# Fitting a nanobody to a bacterial strand surface

The surface this nanobody covers is built mostly from β-strands, with hydrophobic side chains lying among charged ones and a short N-terminal loop alongside. It belongs to a bifunctional deaminase-reductase C-terminal domain-containing protein from Gammaproteobacteria, possibly as one domain of it.

Target: MFGLGKQRLSLSTKECELIDNQISEVLHNVMARLISGDFLVAGGTSVLIKKYEIDSRPLIISICDDGVVDIAGQEKNVESISSLLRKNQ

Starting nanobody: EVQLVESGGGLVQPGGSLRLSCAASGFTILLAIMAWFRQAPGKEREFVAESLARIYTDYGASVVGRFTMSRDDSKNTVYLQMNSLRAEDTAVYYCAALRIFSDSDDFDYWGQGTLVTVSS

The predicted pose of the binder on its target:
């Protein structure tokens, strides 16, 4: 363990656009700043990956085309953001 | 079958440079967090660097500014460029992977390591 963590979430919707909007709203409310995004395709799977910055630390959000979300970053931020996303359903 | 194979280790003088490679098979590095760790004799394994896609790279405090992690997606390979090497960088260097869409929350694939010796 290196101070980084990852959590996997399933939100109430599987629509990636709605998931991205929900996550963006939560991250805006905690003053996270969107830094960059990438769209990856491999083996018939596509993933939207976004990098945010919270308190000068990175937070990475991955949204798979099946609606599964992965959050990676500093353990405390991963825990707090995951908790907020679960409550916001 | 997932495999990670490190190469490029060797003997180098202080202040020198060395580039390590980690060739991955059985999965695509595009959908994984790829990392480098190192372990010196009698010490705990230490985080060196990690990367996700083209948008995230981070380094351990002891190597930031001297080491650079990169990737070649067409070869499914990650690299560690090590510059300004010091005696304390002597260790076995390991490549590790955590696939984005796995059930694991920790690195679950590891190479067997490549030895780097920095000798004054």
């Amino acid at each position: 363990m290196f101070g980084l963590g990852k959590q996997r979430l399933s939100l109430s919707t599987k629509e990636c656009e709605l998931i991205d909007n929900q996550i963006s709203e939560v991250l805006h409310n905690v003053m996270a700043r969107l830094i960059s995004g990438d769209f990856l395709v491999a083996g018939g799977t596509s993933v939207l990956i976004k990098k945010y910055e919270i308190d000068s630390r990175p937070l990475i959000i991955s949204i798979c085309d099946d609606g599964v979300v992965d959050i990676a970053g500093q353990e405390k931020n991963v825990e707090s953001i995951s908790s907020l996303l679960r409550k916001n359903q | 079958e997932v495999q990670l194979v490190e190469s490029g280790g060797g003997l180098v003088q202080p202040g020198g440079s060395l580039r390590l490679s980690c060739a991955a098979s059985g999965f695509t590095i595009l959908l994984a967090i790829m990392a480098w760790f190192r372990q010196a004799p009698g010490k705990e394994r230490e985080f060196v660097a990690e990367s996700l896609a083209r948008i995230y790279t981070d380094y351990g405090a002891s190597v930031v500014g001297r080491f650079t992690m990169s990737r070649d997606d067409s070869k499914n390979t990650v690299y560690l460029q090590m510059n300004s090497l010091r005696a304390e960088d002597t260790a076995v260097y390991y490549c590790a992977a955590l696939r984005i869409f796995s059930d694991s929350d920790d690195f679950d694939y590891w190479g067997q390591g490549t030895l780097v010796t920095v000798s004054s």

Every structure and effect here is computed, not measured. Numbering runs sequentially along each chain, without an antibody scheme. Each round alters the baseline, the best design so far, in its binding loops, CDR1 to CDR3.

## 1. One change in CDR3

What is the expected affinity change for I100L?

Prediction: A large increase. Leucine still rests against target Asp70, though position 100 loses its backbone hydrogen bond to target Arg8. Neighbouring Phe101 gains packing on target Val69 and a backbone bond to target Asp70. Moving the side-chain branch away from the backbone may let the loop settle better. This becomes the baseline.

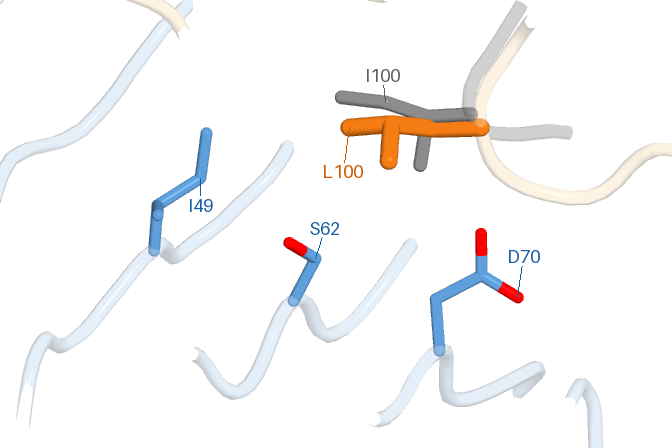
I100L near target Ile49, Ser62 and Asp70, with the old side chain gray, the new orange and target residues blue. Dashes in these pictures mark polar contacts in a single prediction; the text counts only contacts that most of the models share.

## 2. CDR1 and CDR2

Is I33R/L52M/Y56F better, worse or the same for binding?

Prediction: Much worse. In CDR1, Arg33 brings a positive charge close to target Lys6, a likely repulsion. In CDR2, Met52 only grazes target Ile60, which leucine packed against, and Phe56 loses tyrosine's contacts with target Leu4 and Pro58.

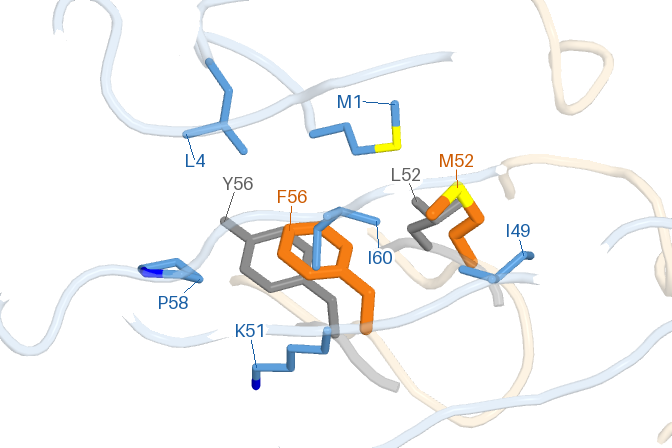
Y56F and L52M near target Leu4, Pro58 and Ile60.

## 3. Three changes in CDR3

What does L98E/F101N/D105W do to target engagement?

Prediction: Probably far weaker engagement. Glu98 gains a salt bridge to target Lys6, and Trp105 spreads over target Lys6, Arg8 and Asp70. But small, polar Asn101 keeps only target Cys64 from phenylalanine's broad patch, which includes target Val47, Ile63 and Val68. That loss plausibly outweighs the gains.

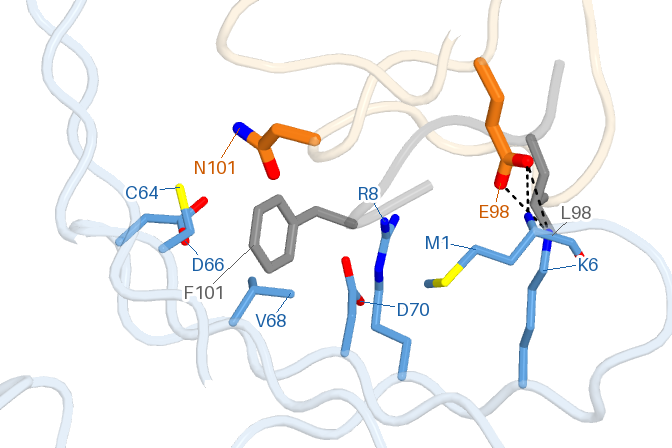
F101N and L98E near target Lys6, Cys64 and Val68.

## 4. CDR2 and CDR3

How should affinity respond to A53F/R99V/F101L?

Prediction: A large decrease. Phe53 in CDR2 adds packing on target Asp38 and Leu40, while position 99 stays marginal. Leu101 is hydrophobic but lacks the ring's reach, missing target Ser62, Ile63 and Val69.

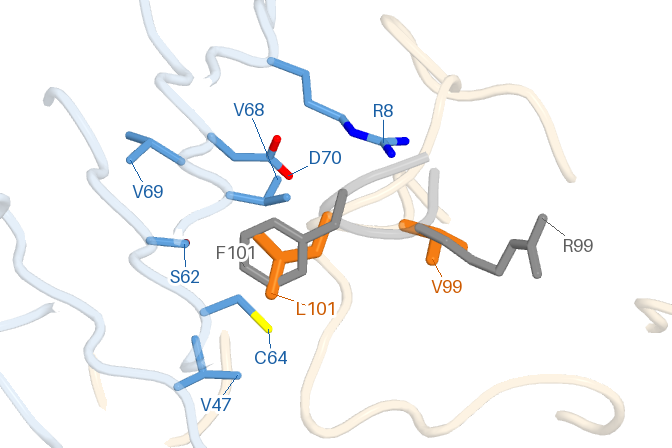
F101L and R99V near target Val47, Ser62 and Val69.

## 5. CDR1 and CDR3

Does L31V/L100I/D103A bind better than the baseline, worse or the same?

Prediction: Far worse, with no reliable binding pose. These changes shorten CDR1's contact with target Ala42 and Val47, undo round 1, and remove the charge pairing with target Arg8. Any could contribute.

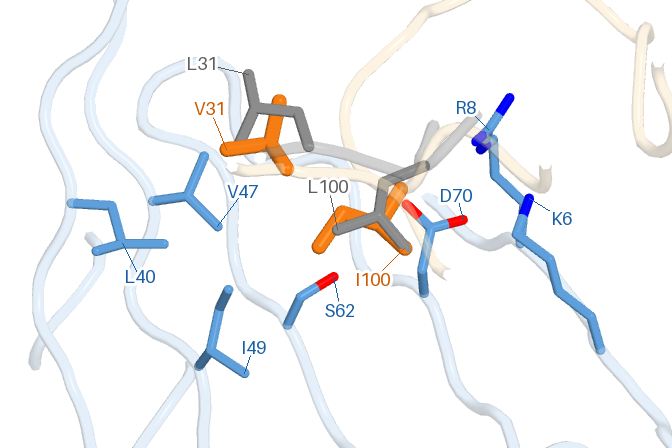
L100I and L31V near target Leu40, Val47 and Asp70.

## 6. One change in CDR3

What follows for engagement from F101W?

Prediction: Probably much weaker engagement. The model cannot place the binder with confidence, and this change alone is responsible. The patch around target Val47, Cys64 and Val68 may suit a phenyl ring yet lack room for an indole.

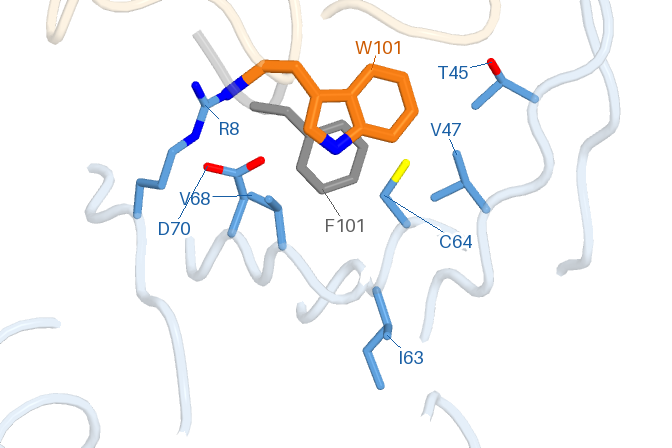
F101W near target Val47, Cys64 and Val68.

## 7. CDR2 and CDR3

Which way is affinity expected to move with E50D/Y56S/S104Y?

Prediction: Down. In CDR2, the shorter Asp50 trades a hydrogen bond to target Leu4's backbone for one to target Met1's. Ser56 bonds to target Lys51 but gives up the ring's packing on target Leu4, Pro58 and Ile60, a likely cost. Tyr104 keeps its backbone bond to target Lys6.

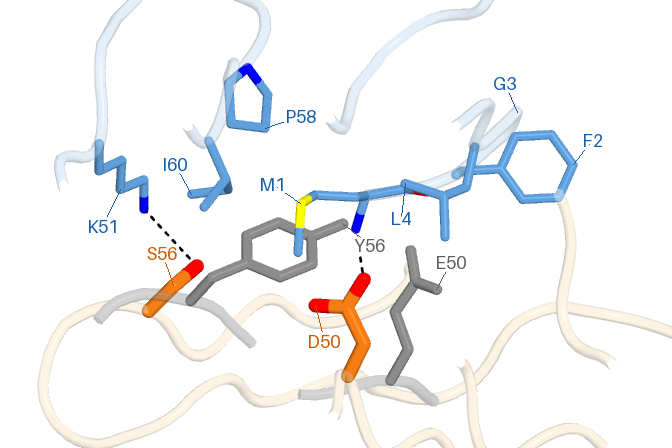
Y56S and E50D near target Leu4, Lys51, Pro58 and Ile60.

## 8. All three loops

Is L31F/I55D/S102Q a better binder, a worse one or the same?

Prediction: Much worse, and no dependable pose emerges. Baseline Ile55 in CDR2 lies against target Ile49, Lys50 and Lys51. Aspartate might seem suited to lysines, but it offers little nonpolar surface. The bulkier residues at 31 and 102 may also interfere.

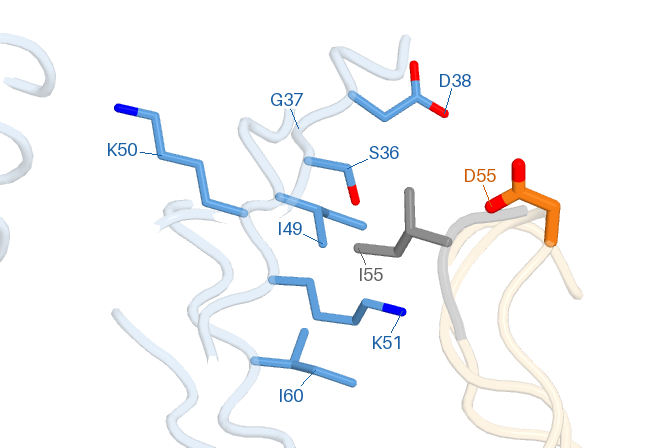
I55D laid onto the baseline pose, near target Ile49, Lys50 and Lys51.

## 9. Two changes in CDR2

How does A53D/I55T affect engagement?

Prediction: Probably weaker engagement. Asp53 forms a salt bridge with target Lys51, but Thr55 loses isoleucine's contacts and only brushes target Pro58. The pose shifts, and binder Arg54 loses its salt bridge to target Asp38, so one ion pair replaces another.

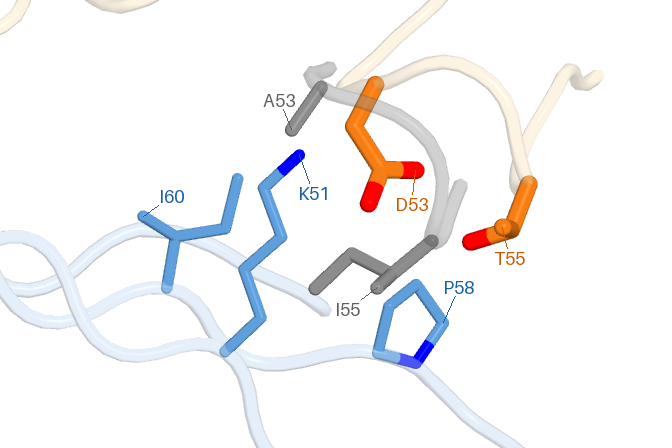
I55T and A53D near target Lys51, Pro58 and Ile60, with the old binder laid onto the new pose.

## 10. Two changes in CDR3

What affinity change should we expect from R99K/S102I?

Prediction: A large decrease. Lys99 loses arginine's faint contact, and the backbone bond at 102 moves from target Lys6 to Arg8. Binder Ile55 also loses its backbone bond to target Lys51. These modest differences do not fully explain the drop.

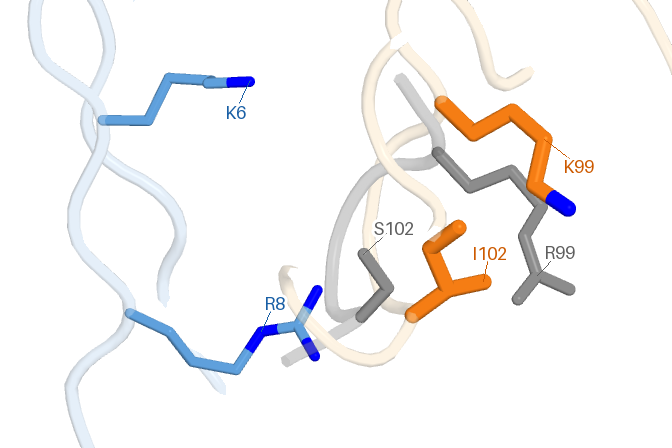
S102I and R99K near target Lys6 and Arg8.

## 11. Neighbours in CDR3

Better, worse or the same for binding: R99Q/L100S?

Prediction: Far worse, with the binder's placement uncertain. Serine removes most of the side chain that rested on target Asp70, and glutamine removes a charge. Either might unsettle the loop carrying Phe101.

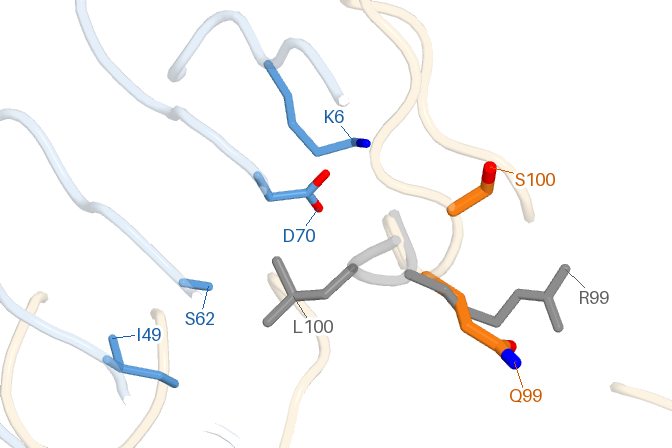
L100S and R99Q laid onto the baseline pose, near target Lys6, Ser62 and Asp70.

## 12. All three loops

What is the consequence of T28I/A53P/F101L for engagement?

Prediction: Probably far weaker engagement, without a trustworthy pose. Thr28 in CDR1 and Ala53 in CDR2 had little target contact to lose. However, proline constrains the backbone, and leucine again replaces the ring at 101.

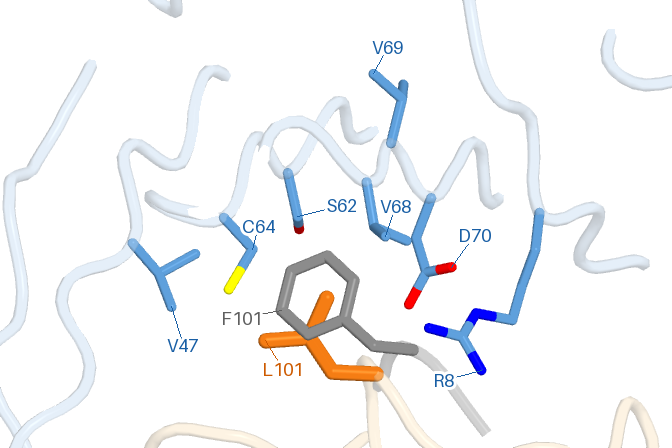
F101L near target Val47, Cys64 and Val68.

## 13. CDR2 and CDR3

What should L52K/I55N/S102E do to affinity?

Prediction: A large decrease, with no convincing complex. Two hydrophobic CDR2 residues that covered target Ile60 and Ile49 become charged or polar, which probably makes burial costly. Glu102 adds a charge where serine's backbone bonded to target Lys6.

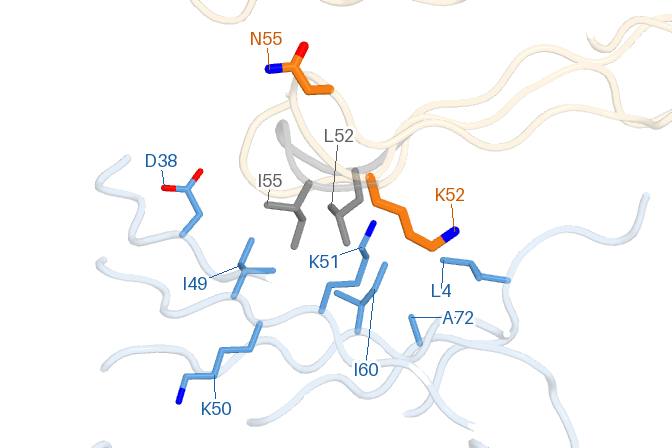
I55N and L52K laid onto the baseline pose, near target Ile49, Lys51 and Ile60.

## 14. CDR1 and CDR2

Is binding better, worse or unchanged with L31M/R54G?

Prediction: Much worse. Met31 keeps target Val47 but loses target Ala42. Gly54 abolishes the salt bridge to target Asp38 and may loosen CDR2, where Ile55 loses its backbone bond to target Lys51.

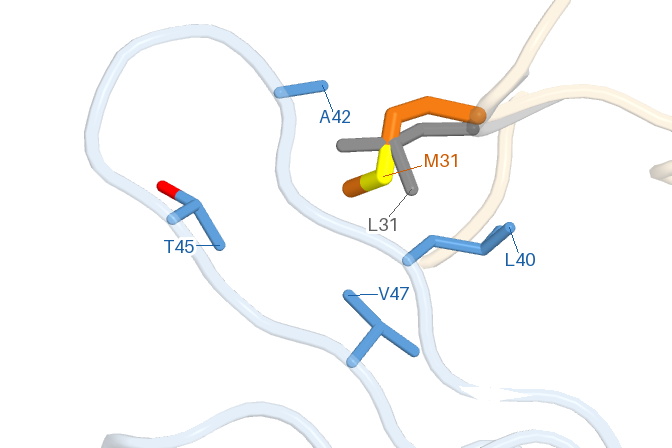
L31M near target Leu40, Ala42 and Val47.

## 15. CDR1 and CDR2

What happens to engagement with L30R/L52I?

Prediction: Probably much weaker engagement. In CDR1, Arg30 swaps a light touch on target Leu40 for a hydrogen bond to target Val41's backbone. Ile52 keeps target Ile60 and adds target Leu4. Although binder Leu100 loses target Asp70, the contacts leave so large a decline unexplained.

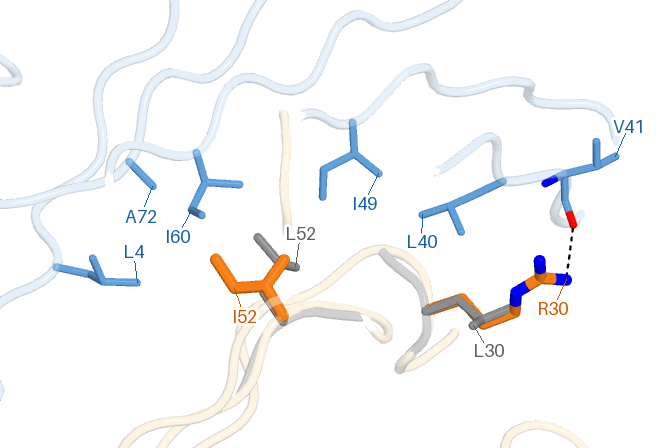
L52I and L30R near target Leu4, Leu40, Val41 and Ile60.

## 16. CDR1 and CDR3

What is the expected effect of I33Y/D105S on affinity?

Prediction: An increase. Tyr33 packs against target Ala72, which isoleucine hardly reached, while position 105 still only grazes target Lys6. Binder Leu52 moves from target Ile60 to Ile49, and binder Leu100 gains target Ser62. The ring may fill a gap, though neither change is tested alone. Both enter the baseline.

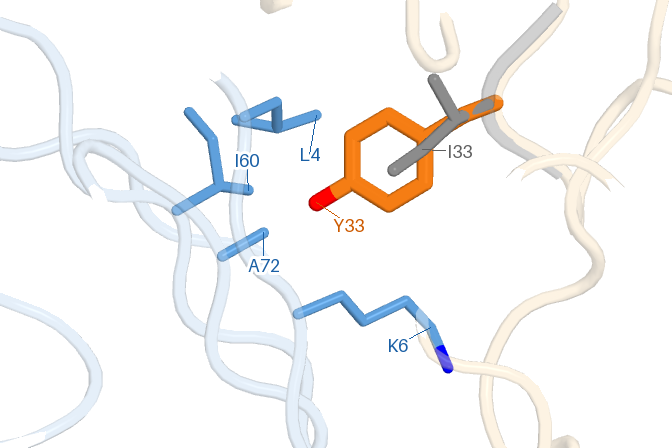
I33Y near target Leu4, Lys6, Ile60 and Ala72.

## 17. Two changes in CDR3

Is L98E/F101L better, worse or the same for binding?

Prediction: Far worse. Glu98 keeps its packing on target Lys6 and adds a salt bridge. Leu101 loses target Val47, Ser62, Ile63 and Val69, along with the backbone bond to target Arg8. Again, an ion pair seems unable to offset the missing ring.

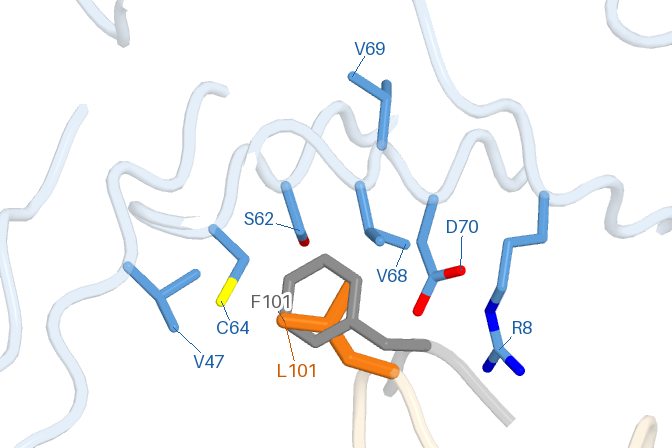
F101L near target Arg8, Val47, Ser62 and Val69.

## 18. CDR2 and CDR3

How does engagement respond to L52I/T57E/D103E?

Prediction: Probably stronger engagement. Ile52 stays on target Ile49, Glu57 makes no lasting contact, and the longer Glu103 preserves the salt bridge to target Arg8. Binder Leu30, Leu31 and Ala53 now all pack on target Leu40, a plausible source of the gain. L52I also featured in round 15, so its own effect remains unclear. All three changes are kept.

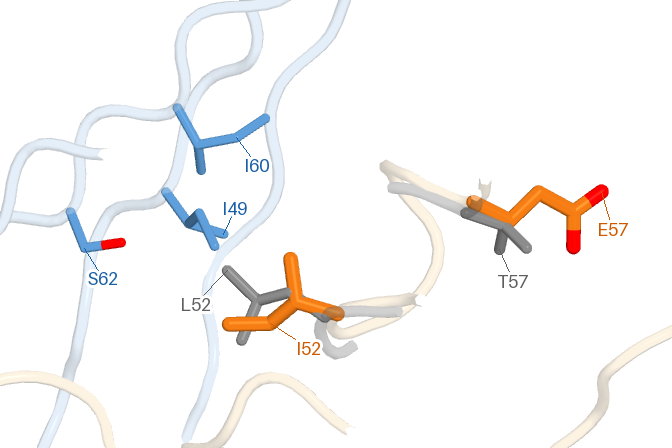
L52I and T57E near target Ile49, Ile60 and Ser62.

## What the target wants

The best design combines I33Y/L52I/T57E/L100L's leucine from round 1 with D103E/D105S. Its modelled interface is confident, and its predicted binding is far better than the start's.

Final nanobody: EVQLVESGGGLVQPGGSLRLSCAASGFTILLAYMAWFRQAPGKEREFVAESIARIYEDYGASVVGRFTMSRDDSKNTVYLQMNSLRAEDTAVYYCAALRLFSESSDFDYWGQGTLVTVSS

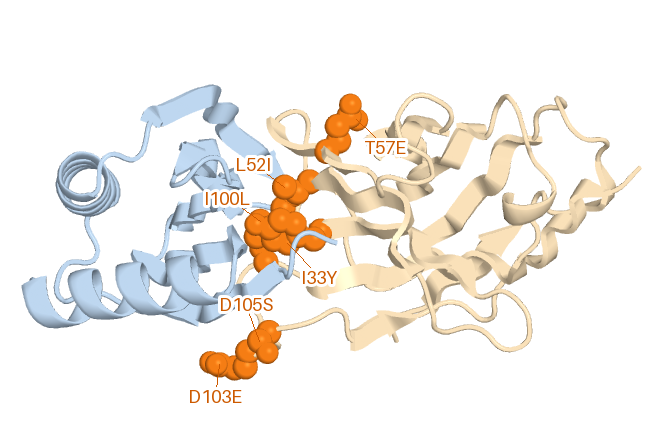
The final complex, with the target pale blue, the binder pale orange and side chains that differ from the start as orange spheres.

The predictions favor phenylalanine at binder position 101, covering target Val47, Ser62 to Cys64 and Val68 to Asp70, with leucine beside it at 100. These two preferences have the most direct support, since the others come from combined changes.

Around that core, they favor hydrophobic coverage: Leu30, Leu31 and Ala53 on target Leu40, Ile52 and Ile55 on target Ile49, Tyr33 on target Ile60 and Ala72, and Tyr56 on target Pro58 and Ile60. They also favor keeping Arg54 opposite target Asp38, an acid at 103 opposite target Arg8, and Ser102 bonded through its backbone to target Lys6.

Designs fare worse in prediction when they resize the side chain at 101, make 52 or 55 polar, put a positive charge at 33 near target Lys6, or trade broad packing for a new salt bridge.